Nanobody design against a RelE/ParE family toxin

The target is a type II toxin-antitoxin system RelE/ParE family toxin from Cyanobacteriota, possibly a single domain of it: MIKYQIKFKSSTAKEFKNLPSNIQKRVGEVLEKMRENPRISGVIKLQGDDKLYRIKVGDYRLVFEIDDSEKLIRITRVRHRQDVYKK

The starting binder is a nanobody of 124 residues: QVQLQESGGGLVQAGGSLRLSCTTSGFTSSGDSISWFRQAPGEEREFVGAIISSLDLTDYADSVKGRFTISRDNAKNTFYLQMNSLKTEDTAVYYCAKVGGFRIPSDPSEADYWGQGTQVTVSS

The site is largely helical. In the starting model, the nanobody's CDR2 rests on a hydrophobic patch formed by the toxin's Phe8, Ala13, Phe16 and Leu31, and makes salt bridges to its Lys7 and Lys17. CDR3 lies against the toxin helix carrying Gln24, Gly28 and Glu29. Numbering runs sequentially along each chain, with no antibody scheme. All structures and binding changes here are computed predictions, not measurements. Each design is made from the best so far, the parent sequence, and compared with it.

Design 1. S33T and I104L are made together. Ser33 in CDR1 has no lasting contact with the toxin, while Ile104 in CDR3 makes a backbone hydrogen bond to target Gln24. Computed binding goes up sharply, and this becomes the parent sequence. Leu104 keeps the hydrogen bond and also packs against target Phe16, while Thr33 remains without a steady partner. Leucine branches farther from the backbone than isoleucine and may reach the ring more easily, though the effects of the two swaps cannot be separated.

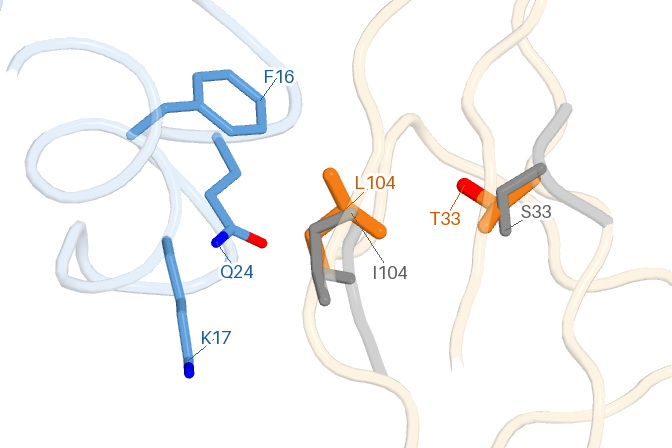
I104L and S33T are shown with target Phe16, Lys17 and Gln24, with old side chains in gray, new ones in orange and target residues in blue. Only one of the repeated predictions is pictured each time, with dashes for its possible hydrogen bonds; the text goes by what most predictions agree on, which may be fewer bonds.

Design 2. R103Y replaces a CDR3 arginine that lies against target Ser21. Predicted binding is much weaker, so the parent sequence stands. The model finds no reliable placement for the nanobody, leaving no new contacts to read. The loss of either arginine's charge or its flexibility could be responsible.

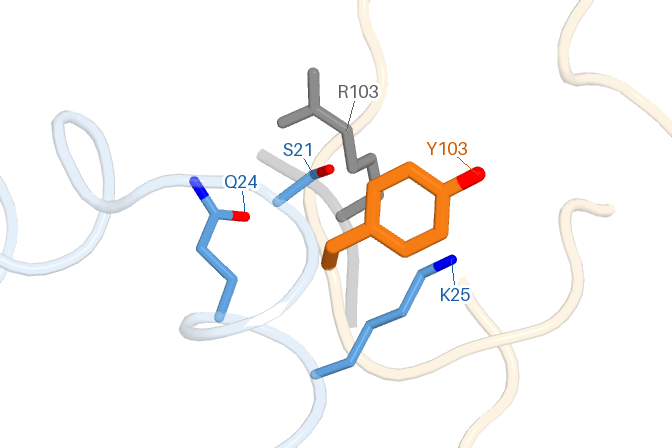
R103Y is shown with target Ser21, Gln24 and Lys25.

Design 3. R103K exchanges the same arginine, beside target Ser21, for lysine. Predicted affinity is essentially unchanged, and the parent sequence keeps arginine. Lys103 only grazes target Ser21 and Gln24. Elsewhere, binder Thr58 gains a backbone hydrogen bond to target Lys17, and binder Leu104 slips off target Phe16. Set beside the tyrosine result, this suggests that a flexible, positive side chain matters more than close packing on Ser21.

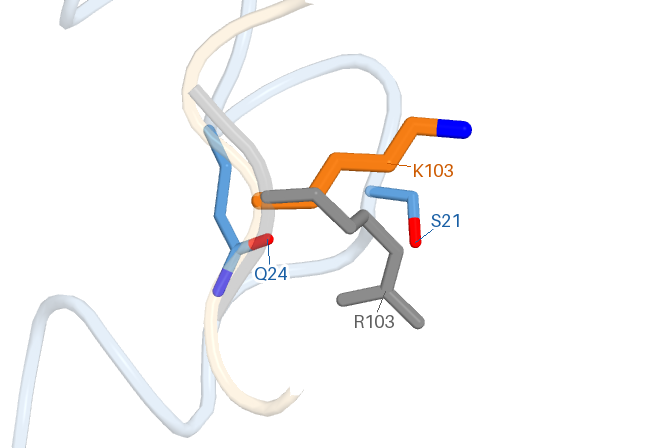
R103K is shown with target Ser21 and Gln24.

Design 4. S54W puts tryptophan in place of a CDR2 serine that hydrogen bonds to target Glu32. Computed binding goes down steeply, and the swap is dropped. Trp54 lies against target Ile6, Leu31 and Arg35, and binder Ser30 and Thr58 gain hydrogen bonds to target Arg35 and Lys17, respectively. However, the serine's bond is gone, and binder Leu55, Leu57 and Phe102 lose their respective contacts with target Leu31, Phe8 and Glu29. The large ring seems to make room for itself by unseating its neighbors.

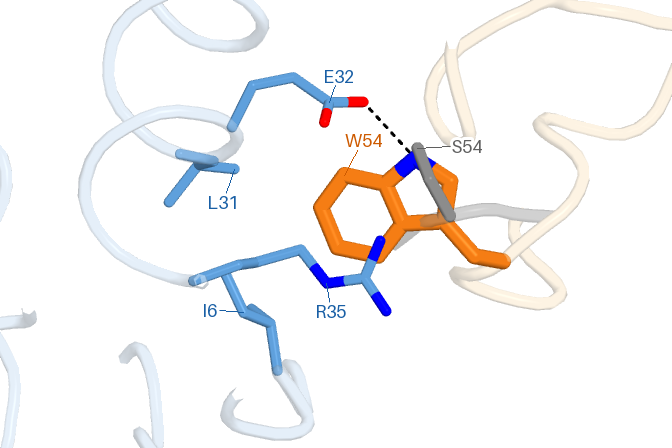
S54W is shown with target Ile6, Leu31, Glu32 and Arg35.

Design 5. L57F, G101A and F102N span two loops. Binder Leu57 covers target Phe8, Ala13 and Phe16, Gly101 brushes target Lys25, and Phe102 lies over target Gly28, Glu29 and Glu32. The combination is predicted to impair binding and is not kept. Phe57 and Ala101 have the same partners as before. Asn102 touches target Lys25 and Gly28 and hydrogen bonds to Glu32, against which binder Ser54 now also packs. A small amide may be a poor substitute for a ring covering the helix, but the other swaps could contribute.

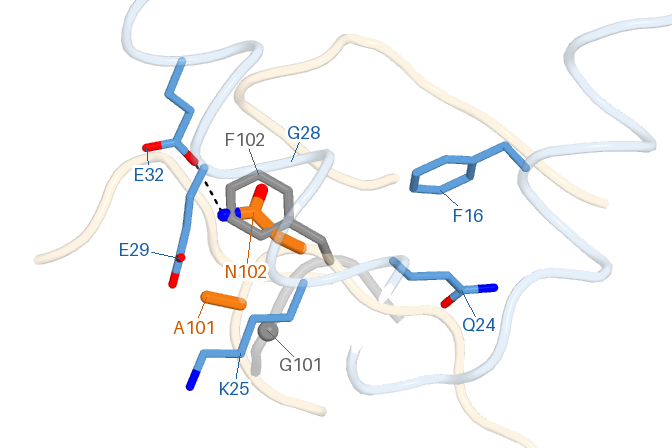
F102N and G101A are shown with target Lys25, Gly28, Glu29, Glu32 and nearby residues.

Design 6. D59G comes with P105D. Binder Asp59 packs against target Lys17 and forms a salt bridge with it, while Pro105 has no consistent partner. Predicted affinity is far lower, and neither swap is retained. The model cannot place this complex with confidence. Losing the salt bridge is a plausible cause, although both swaps could also loosen their loops.

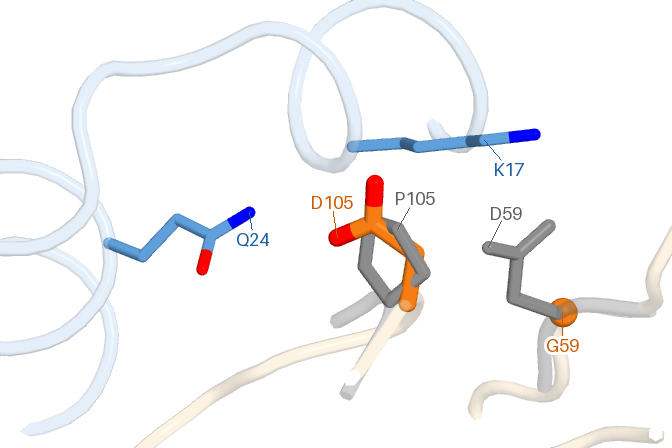
D59G and P105D are laid onto the parent's pose, with target Lys17 and Gln24.

Design 7. L55Y, L57V and R103H are combined. Binder Leu55 touches target Leu31, Leu57 sits on target Phe8, Ala13 and Phe16, and Arg103 meets target Ser21. The parent sequence stays, as predicted binding is much weaker. No dependable pose emerges. Tyrosine may crowd the hydrophobic patch, valine may fall short of it, and histidine is mostly uncharged, but these effects cannot be told apart.

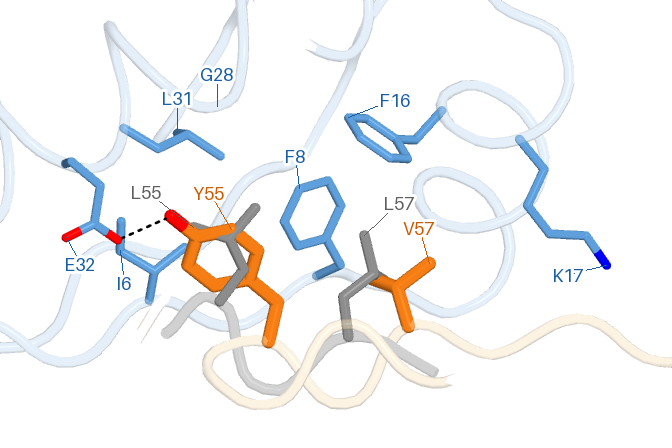
L55Y and L57V are shown with target residues including Phe8, Phe16 and Leu31.

Design 8. R103E turns the binder's arginine next to target Ser21 into glutamate. Computed binding goes down a long way, and arginine stays. The model offers no trustworthy complex. With lysine tolerated and tyrosine not, the result points toward a preference for positive charge. The contacts do not explain why, since Arg103 has no salt bridge to the toxin.

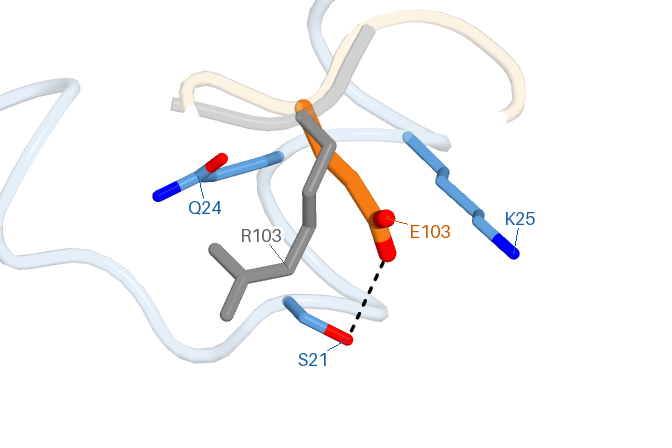
R103E is shown with target Ser21, Gln24 and Lys25.

Design 9. S54I and F102Q alter binder residues that share target Glu32: Ser54 hydrogen bonds to it, and Phe102 covers it along with Gly28 and Glu29. Predicted affinity is lower, and the pair is discarded. Ile54 rests on target Glu32 and Arg35, and binder Leu55 picks up target Phe16, but Gln102 holds only target Gly28. The added packing apparently does not make up for the missing hydroxyl, the missing ring, or both.

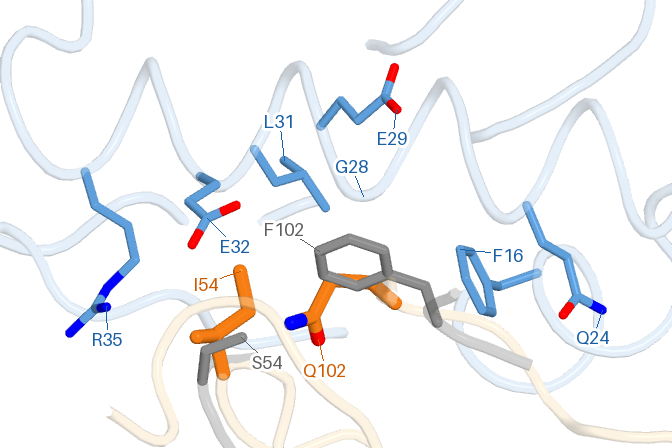
F102Q and S54I are shown with target Gly28, Glu29, Glu32, Arg35 and nearby residues.

Design 10. G31K, S54K and F102S reach all three CDRs. Binder Gly31 has no stable contact, Ser54 bonds to target Glu32, and Phe102 spans target Gly28, Glu29 and Glu32. These swaps are predicted to impair binding severely, and none is carried forward. The nanobody's position is too uncertain to assign contacts. Lysine at 54 could in principle pair with the toxin's glutamate, but any such benefit seems outweighed, perhaps by its bulk or by the loss of the ring at 102.

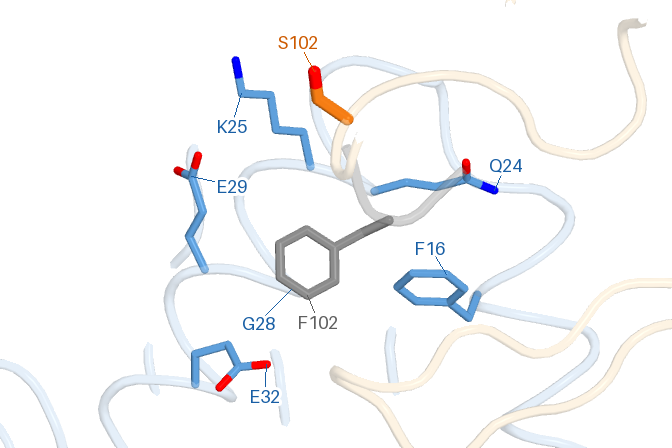
F102S is laid onto the parent's pose, with target residues including Gly28, Glu29 and Glu32.

Design 11. T28L, G101Y and D107N are made together. Binder Thr28 and Asp107 have no persistent contact, and Gly101 only brushes target Lys25. Predicted binding is stronger, and all three swaps enter the parent sequence. Tyr101 packs against target Lys25 and Glu29, and binder Leu55 gains target Phe16, while Leu28 and Asn107 find no steady partner. A ring lying along the aliphatic stems of those charged side chains is an appealing explanation, although the other swaps could help indirectly, through loop shape or overall charge.

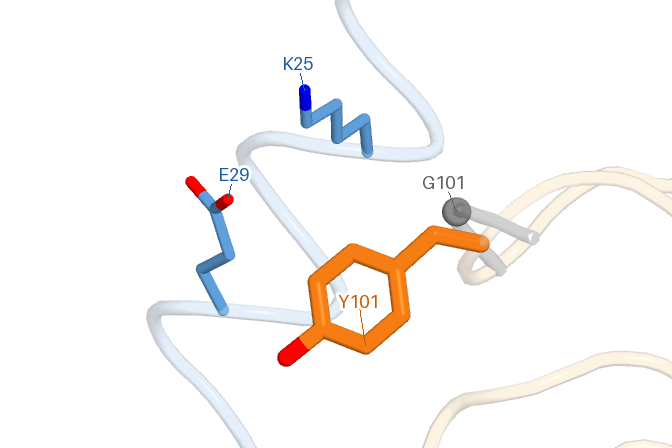
G101Y is shown with target Lys25 and Glu29.

Design 12. P105T replaces a CDR3 proline that, in the current parent sequence, just grazes target Lys17. Computed binding goes up, and the swap is carried forward. Thr105 makes no sustained contact with the toxin, so its contacts do not account for the gain. Releasing proline's backbone constraint may let the loop settle more comfortably.

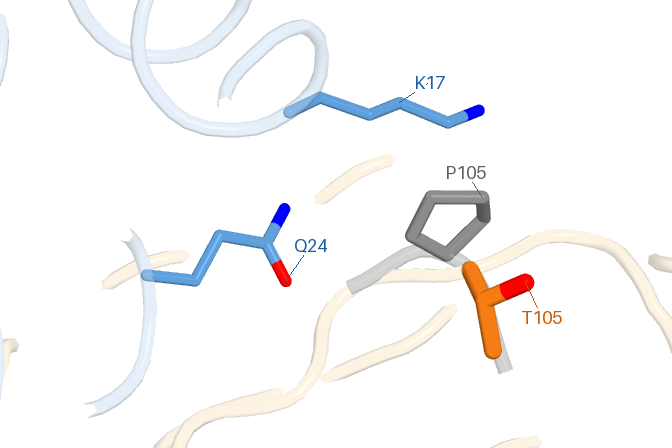
P105T is shown with target Lys17 and Gln24.

Design 13. F102Y and R103Y change neighbors in CDR3. Phe102 covers target Gly28, Glu29 and Glu32, while Arg103 touches target Ser21 and now also hydrogen bonds to target Gln24. Predicted affinity is lower, leaving the parent sequence in place. Tyr102 stays over Gly28 and Glu29 and hydrogen bonds to Glu32. Tyr103 packs against Ser21 and Gln24 without arginine's hydrogen bond, and binder Leu55 loses target Phe16. Design 2 makes R103Y the likelier cause, so the effect of tyrosine at 102 remains open.

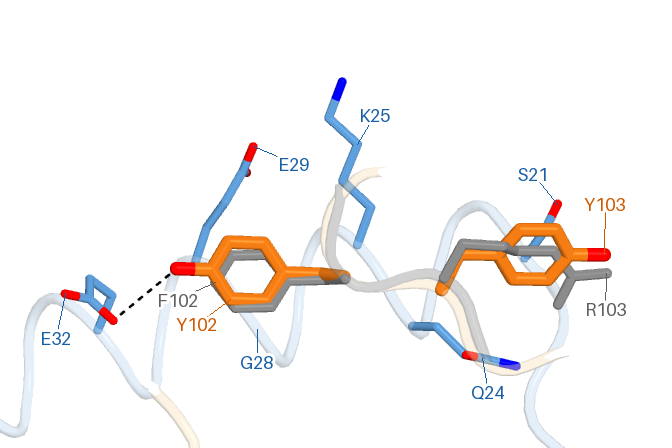
F102Y and R103Y are shown with target Ser21, Gln24, Lys25, Gly28, Glu29 and Glu32.

Design 14. I52W enlarges a CDR2 isoleucine that is in light contact with target Phe16. The swap is predicted to impair binding greatly and is set aside. No convincing pose is found. There may be too little room for an indole here, with binder Leu55, Leu57 and Leu104 already gathered around Phe16.

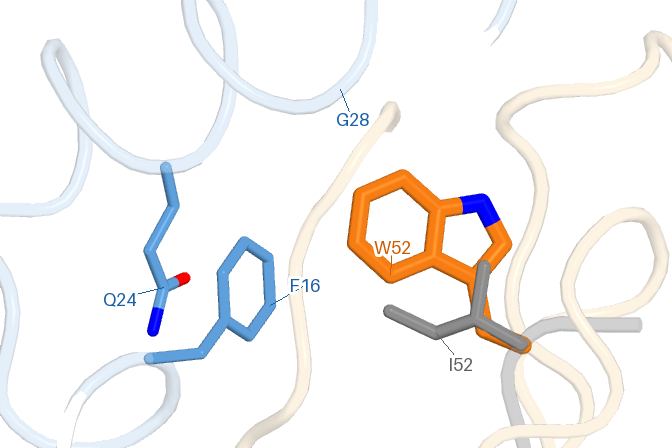
I52W is shown with target Phe16, Gln24 and Gly28.

Design 15. D56A, L57M and L104I are combined. Binder Asp56 forms a salt bridge with target Lys7, and Leu57 covers target Phe8, Ala13 and Phe16. Binder Leu104 packs against target Phe16 and Lys17 and makes the backbone hydrogen bond to Gln24. Computed binding goes down heavily, and the parent sequence is retained. The model cannot settle on a complex. Alanine cannot form the salt bridge, and the other swaps reshape side chains on the hydrophobic patch, so any of them could contribute.

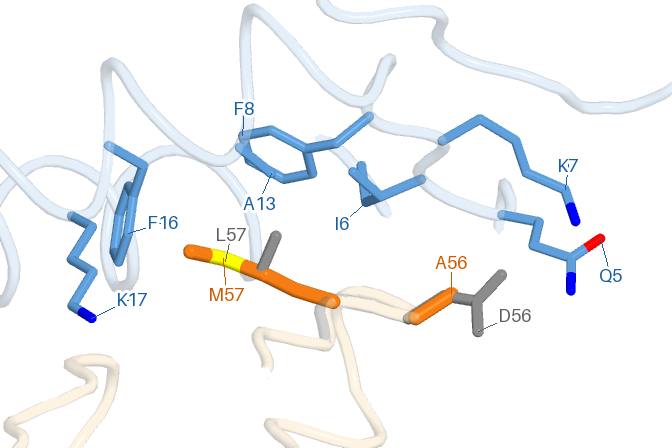
L57M and D56A are laid onto the parent's pose, with target residues including Lys7, Phe8, Ala13 and Phe16.

Design 16. D56W and L57M replace the binder's aspartate paired with target Lys7 and its leucine on target Phe8, Ala13 and Phe16. Predicted binding is far weaker, and both swaps are dropped. Trp56 leans on target Gln5 with no salt bridge, while Met57 keeps the phenylalanines but loses Ala13. The lost charge pair and a looser fit are both plausible causes. Design 15 also removes Asp56 and introduces Met57, so it cannot distinguish them.

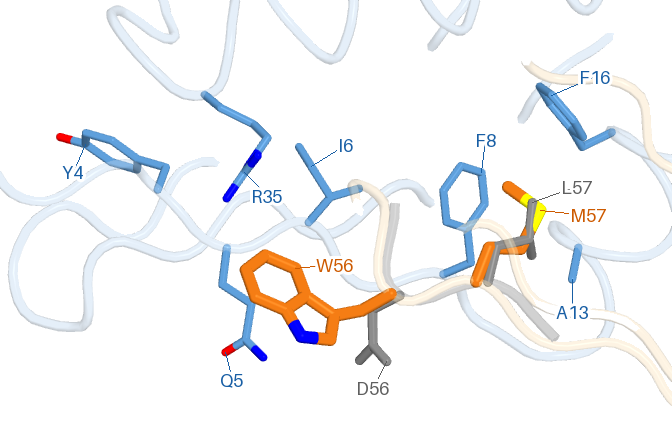
L57M and D56W are shown with target Gln5, Phe8, Ala13, Phe16 and nearby residues.

The best overall is design 12, which carries T28L, S33T, G101Y, I104L, P105T and D107N. Its predicted binding is far stronger than that of the starting nanobody, and its interface is modelled with moderate confidence.

Its sequence is: QVQLQESGGGLVQAGGSLRLSCTTSGFLSSGDTISWFRQAPGEEREFVGAIISSLDLTDYADSVKGRFTISRDNAKNTFYLQMNSLKTEDTAVYYCAKVGYFRLTSNPSEADYWGQGTQVTVSS

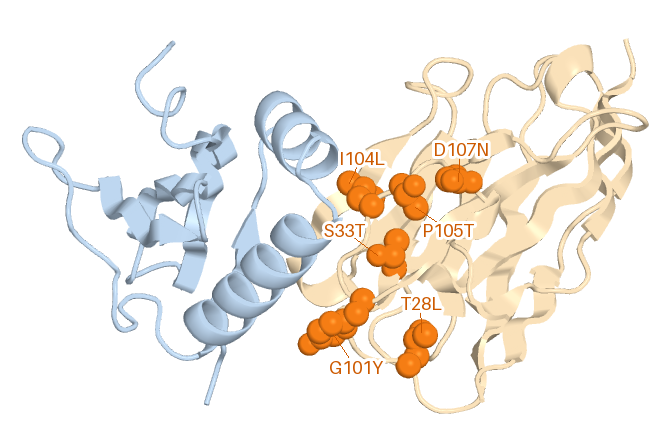
The whole final complex is shown with the target in pale blue, the binder in pale orange and the side chains that differ from the start as orange spheres.

Against this toxin, the predictions favor a core of medium-sized aliphatic side chains. Binder Leu55, Leu57 and Leu104 converge on target Phe16, with Leu55 extending to target Leu31 and Leu57 to target Phe8 and Ala13. Around that core, the favored design has matched polar groups: Asp56 and Asp59 pair with target Lys7 and Lys17, while Ser54 and Ser106 hydrogen bond to target Glu32 and Lys17, respectively.

Along the toxin's helix, the predictions favor rings in CDR3, with Tyr101 against target Lys25 and Phe102 over the space left open by target Gly28. They also favor arginine or lysine at binder position 103, and threonine over proline at 105. Those last two preferences rest on single swaps, whereas the case for the leucines, aspartates and rings comes from contacts and combined swaps. On the computed evidence, the things to avoid are tryptophan at 52 or 54, losing the positive charge at 103 and, less certainly, removing either aspartate or trading the ring at 102 for a smaller polar side chain.